The target was a bacterial DUF433 domain-containing protein. Its site comprised helices and adjoining loops, with hydrophobic and charged side chains, and the binder was an antibody Fv.

Target sequence: MSTERFQPTEHPHVDKILGASGIWQAVIKGTYVRVWALVGCHKRGMDEWEILRGFPTITAAQLCDALSYYNDHKDEIEAFIEKNERAYDGLLNEEQEVKT

Starting design: VH: QVQLVQSGAEVRKPGASVKVSCKASGDSLYYYIISWVRQAPGQGLEWMGSIFIFVRTTAYAQKFQGRVTITADESTSTAYMELSSLRSEDTAIYYCARSTILSFQFVSWGKGTLVTVSS VL: DIQMTQSPSTLSASIGDRVTITCRASEGIRNYLAWYQQKPGKAPKLLIYKASKLQSGAPSRFSGSGSGTDFTLTISSLQPDDFATYYCQQSYTYPLTFGGGTKLEIK

All structures and binding outcomes described here were computed, and none was measured. Numbering is sequential along each chain rather than by an antibody scheme. Binder residues are prefixed VH or VL, and unprefixed residues belong to the target.

Initially, the VH loops contacted a largely nonpolar surface including V33, A37, F55 and L91, while VL met D47, W49, E50 and R53. Each step modified the incumbent, the best design so far, and was compared with it.

## Step 1: VL R30Y

VL R30, in CDR-L1, formed a salt bridge with D47 and lay against W49. Its replacement by tyrosine was predicted to weaken binding, and the incumbent stayed. No reliable pose emerged, possibly because a neutral ring suited this acidic neighbourhood less well than a flexible cation.

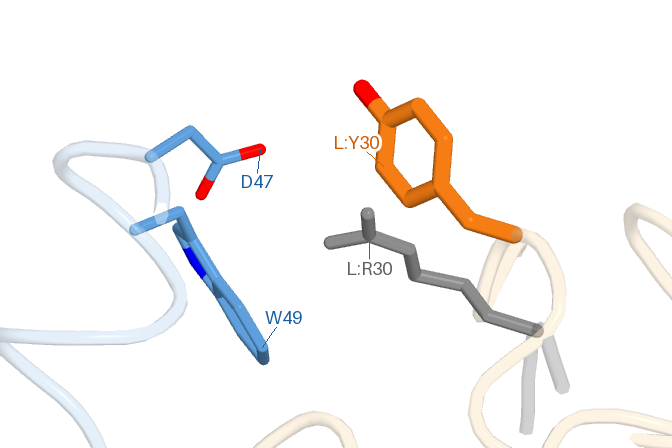
VL R30Y near target D47 and W49, with the old side chain gray, the new one orange and target residues blue. Each close-up shows one of several predicted models, with close polar atoms joined by dashes; the discussion ignores those that don't recur across predictions.

## Step 2: VH D27G and VH R98E

VH D27 (CDR-H1) paired with R86, while VH R98 (CDR-H3) only grazed Q96. The predicted effect of substituting both was negative, and they were dropped. The variant could not be placed confidently, so the roles of the removed salt bridge and the charge reversal remained unresolved.

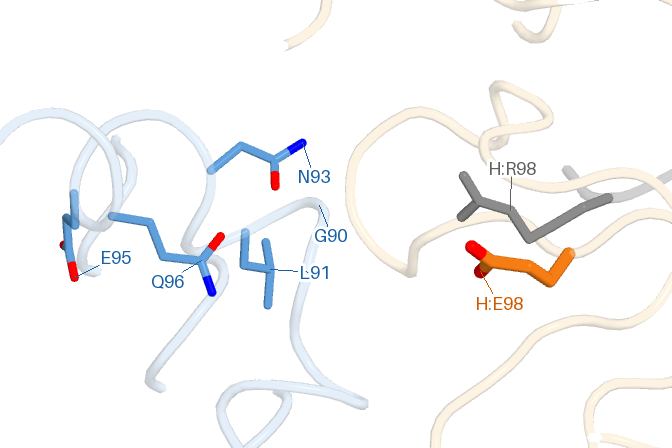
VH R98E with target G90, L91, N93, E95 and Q96.

## Step 3: VL R30Y and VL S91R

The substitution beside D47 and W49 recurred, joined by one at VL S91 (CDR-L3), whose backbone hydrogen-bonded to R53. This pair was inferior by the score, leaving the starting design as incumbent. Its pose was uncertain; a new arginine near R53 may have added repulsion.

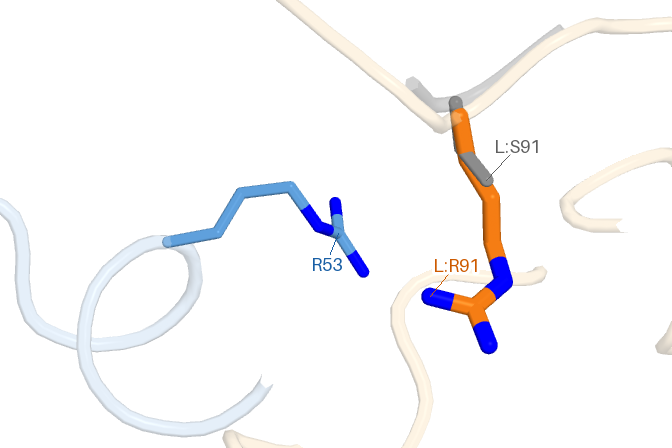
VL S91R beside target R53, with the variant laid onto the incumbent's pose.

## Step 4: VH L102K

In CDR-H3, VH L102 touched M46 and made a backbone hydrogen bond to R53. Lysine was predicted to improve binding and was carried forward. It kept both contacts and also reached E50. The pose shifted, bringing VH Y32 against G90 and VL Y49 against E94. Lysine's hydrocarbon stem probably stood in for leucine, while its charge suited the nearby glutamate.

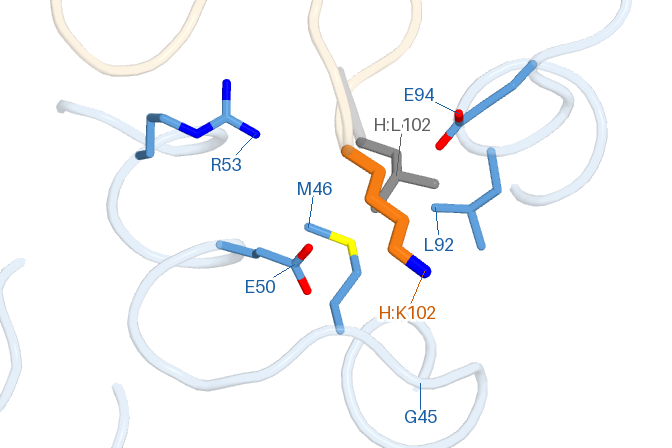
VH L102K among target M46, E50, R53, L92 and E94.

## Step 5: VH Q105I

VH Q105, also in CDR-H3, had only marginal contact with E94. The isoleucine variant was superior by the score and became the incumbent. The new side chain packed against E94, which gained hydrogen bonds from VH T100 and the VH S103 backbone. VH R56 also hydrogen-bonded to target Y32, although VL Y94 left P56. The branched side chain may have settled the loop around E94.

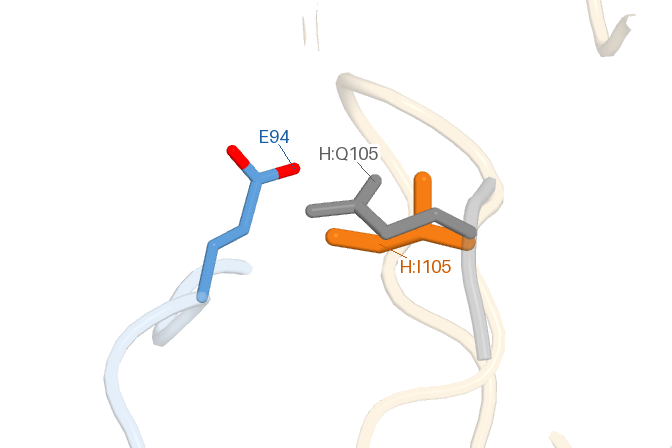
VH Q105I beside target E94.

## Step 6: VH F54D and VH R56Y

In CDR-H2, VH F54 rested on F55 and L91, while VH R56 formed a salt bridge with E4 and both packed against and hydrogen-bonded to target Y32. The substitutions were predicted to be strongly deleterious and were rejected. In a shifted pose, the aspartate merely brushed Q25 and R34, the tyrosine found no steady partner, and VH R98 and VH T100 lost hydrogen bonds. Placing a charge at a hydrophobic patch while removing an ion pair plausibly dislodged the loop.

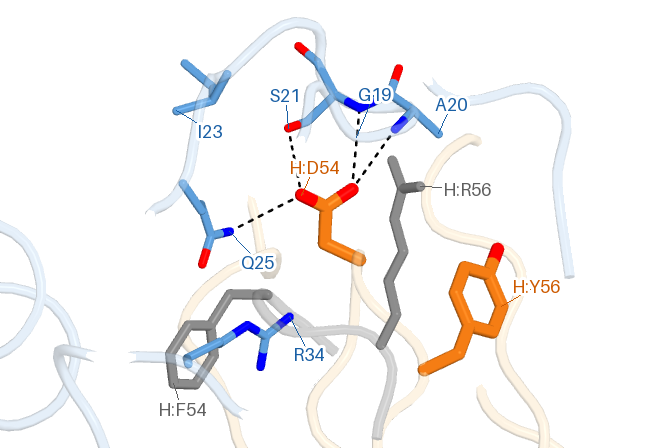
VH F54D and VH R56Y near target I23, Q25 and R34, with the old binder laid onto the new pose.

## Step 7: VH F52R and VH R56Y

VH F52 (CDR-H2) lay against P56, and VH R56 engaged E4 and target Y32. Replacing them was predicted to impair binding, so the incumbent stood. The new arginine retained P56 and hydrogen-bonded to the G54 backbone, but the tyrosine kept only the packing with target Y32. Elsewhere, contacts were gained at W49 and R53 and lost at E50 and target T57. The gains perhaps failed to offset the missing polar bonds of VH R56, though neither substitution was tested alone.

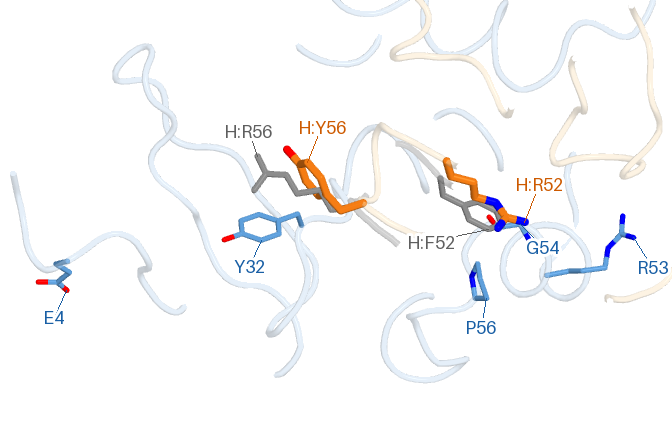
VH F52R and VH R56Y with target E4, Y32, R53, G54 and P56.

## Step 8: VH I101G and VL Y32V

VH I101 (CDR-H3) contacted M46, G54, F55, L91 and L92 and shared a backbone hydrogen bond with L91. VL Y32 (CDR-L1) lay against W49, E50 and R53, hydrogen-bonding to E50. The double variant was far inferior by the score and was discarded. No dependable pose was found, probably because two well-packed side chains had been cut back at once.

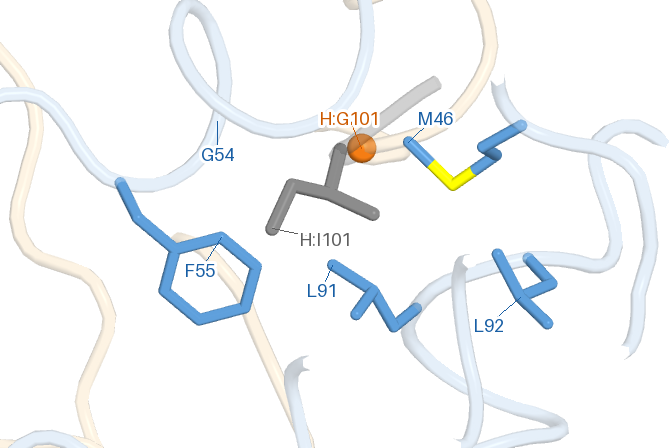
VH I101G amid target M46, G54, F55, L91 and L92.

## Step 9: VH Y30W

VH Y30, in CDR-H1, scarcely reached R34. Tryptophan was predicted to be neutral and was not adopted. It made no consistent contact, although VH F54 gained W36 and the VH I101 backbone bonded to R53. The larger ring apparently had little to pack against.

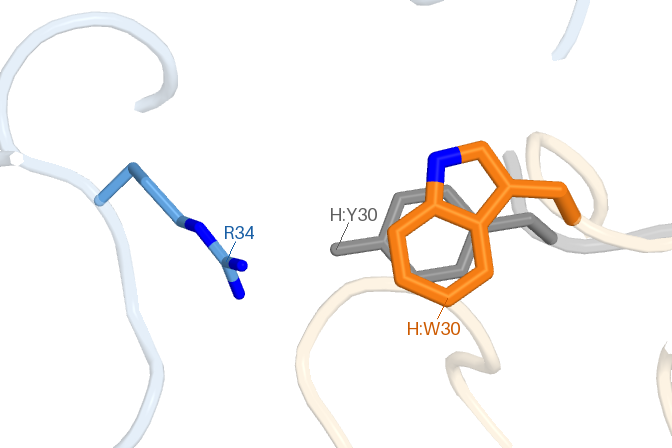
VH Y30W near target R34.

## Step 10: VH Y31V

The adjacent VH Y31 hydrogen-bonded to N84 and touched A87. Predicted binding was essentially unchanged with valine, and the incumbent remained. Valine contacted A87 and G90, the VH I101 backbone bonded to R53, and VH R56 lost its hydrogen bond to target Y32. These gains and losses, including the N84 bond, may have cancelled out.

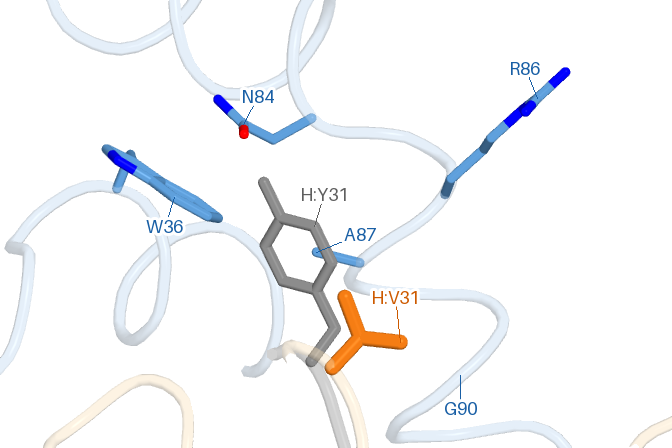
VH Y31V with target W36, N84, R86, A87 and G90.

## Step 11: VH I101V and VH V107G

VH I101 sat among M46, G54, F55, L91 and L92. Further along CDR-H3, VH V107 touched E94 and bonded through its backbone to Q96. The predicted effect was positive, and both substitutions were kept. VH V101 gave up M46 and L92 but preserved G54, F55, L91 and the backbone bond to L91, while VH G107 only skimmed E95. Among other rearrangements, VH F52 moved from P56 onto F55 and L91, and VH F54 left F55. A less bulky CDR-H3 may have let the loops seat better, but neither substitution could be credited individually.

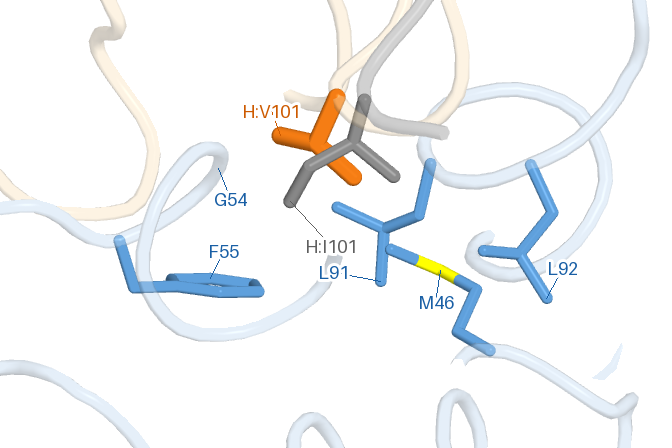
VH I101V amid target M46, G54, F55, L91 and L92.

## Step 12: VL Y32F

VL Y32 packed against W49 and R53 and hydrogen-bonded to E50. Phenylalanine was predicted to weaken binding greatly, so tyrosine was retained. The variant had no trustworthy pose. Since only the hydroxyl had been removed, its bond to E50 was probably a key anchor.

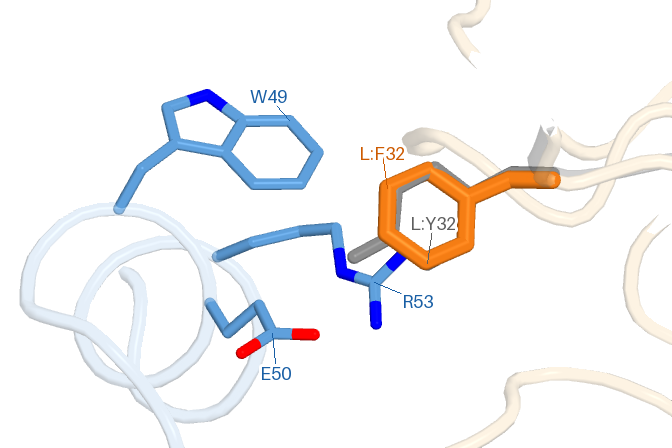
VL Y32F beside target W49, E50 and R53, with the variant laid onto the incumbent's pose.

## Step 13: VH F52I

VH F52 now rested on F55 and L91. Isoleucine had a strongly negative predicted effect and was rejected. It made only glancing contact with G54, while VH V55 lost F55 and VH V101 lost its backbone bond to L91. Hydrophobicity alone seemed insufficient without the ring's reach and flat shape.

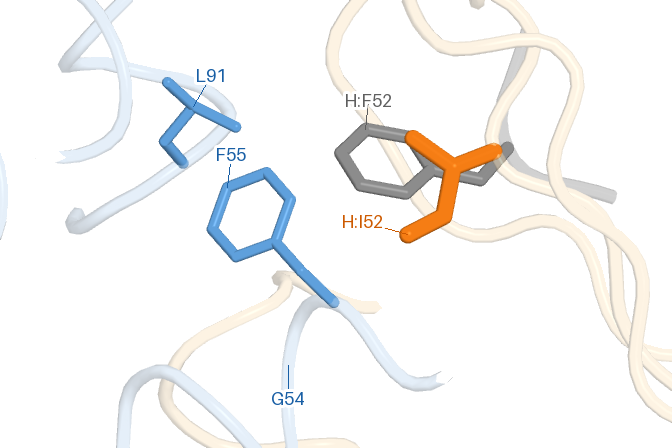
VH F52I with target G54, F55 and L91.

## Step 14: VH F54R and VL Q55I

VH F54 contacted R34, W36, A37 and L91, with a backbone hydrogen bond to R34, and VL Q55 (CDR-L2) touched E95. Together the substitutions were predicted to impair binding severely, and neither was kept. The pose shifted, with the arginine against F55 and L91 and the isoleucine just reaching E97. VL Y32 gained packing with E50, but VH F52 lost L91, VH K102 its bond to R53, and VL R30 its contact with W49. Repulsion from R34 may have displaced the new arginine, although the VL substitution could also have contributed.

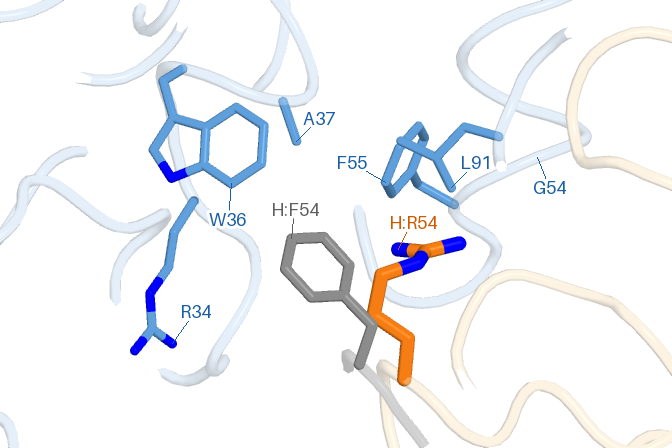
VH F54R among target R34, W36, A37, G54, F55 and L91.

## Step 15: VH V55T and VH F104L

VH V55 (CDR-H2) touched V33 and F55, and VH F104 (CDR-H3) lay over R53 and G54. The pair was predicted to strengthen binding and was adopted. Threonine kept both of valine's partners, while leucine kept only R53. VL Y94 regained P56, and VH F54 lost L91. These modest changes did not clearly explain the gain.

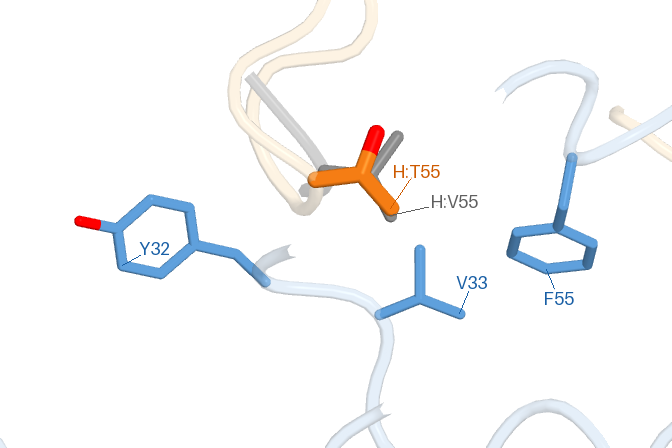
VH V55T with target Y32, V33 and F55.

## Final design and target preferences

The best design came from step 15 and was far superior to the start by the score, with a confidently predicted interface. Its VH carried V55T, I101V, L102K, F104L, Q105I and V107G, and its VL was unchanged.

Final design: VH: QVQLVQSGAEVRKPGASVKVSCKASGDSLYYYIISWVRQAPGQGLEWMGSIFIFTRTTAYAQKFQGRVTITADESTSTAYMELSSLRSEDTAIYYCARSTVKSLIFGSWGKGTLVTVSS VL: DIQMTQSPSTLSASIGDRVTITCRASEGIRNYLAWYQQKPGKAPKLLIYKASKLQSGAPSRFSGSGSGTDFTLTISSLQPDDFATYYCQQSYTYPLTFGGGTKLEIK

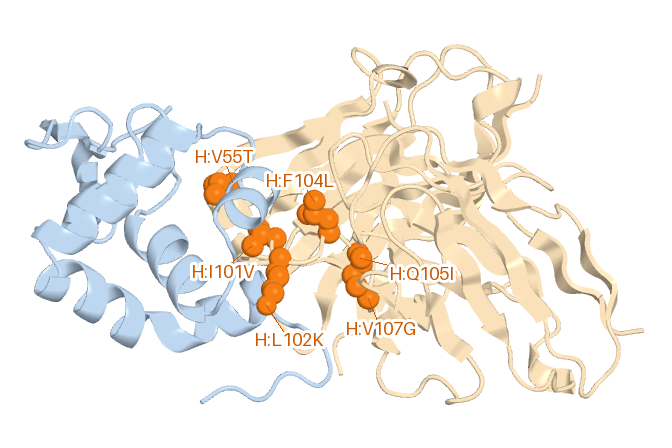
The final complex, with the target pale blue, the binder pale orange and side chains that differ from the start as orange spheres.

The predictions favored a hydrophobic centre with polar anchors around it. At F55 and L91, they preferred an aromatic ring at VH 52 and a compact branched residue at VH 101, whose backbone bonded to L91. Phenylalanine at VH 54 covered R34, W36 and A37. The clearest polar preference was tyrosine at VL 32, with its hydroxyl bonded to E50. Lysine at VH 102, isoleucine at VH 105 and arginine at VL 30 were each supported by a single substitution, whereas arginine at VH 56, opposite E4, had support only from paired ones. VH 30 and VH 31 tolerated the replacements tried.

The predictions argued against removing the VL Y32 hydroxyl or the VH F52 ring, and against tyrosine at VL 30. With less certainty, because each came with a second substitution, they also disfavored a charge of either sign at VH 54, tyrosine at VH 56 and glycine at VH 101.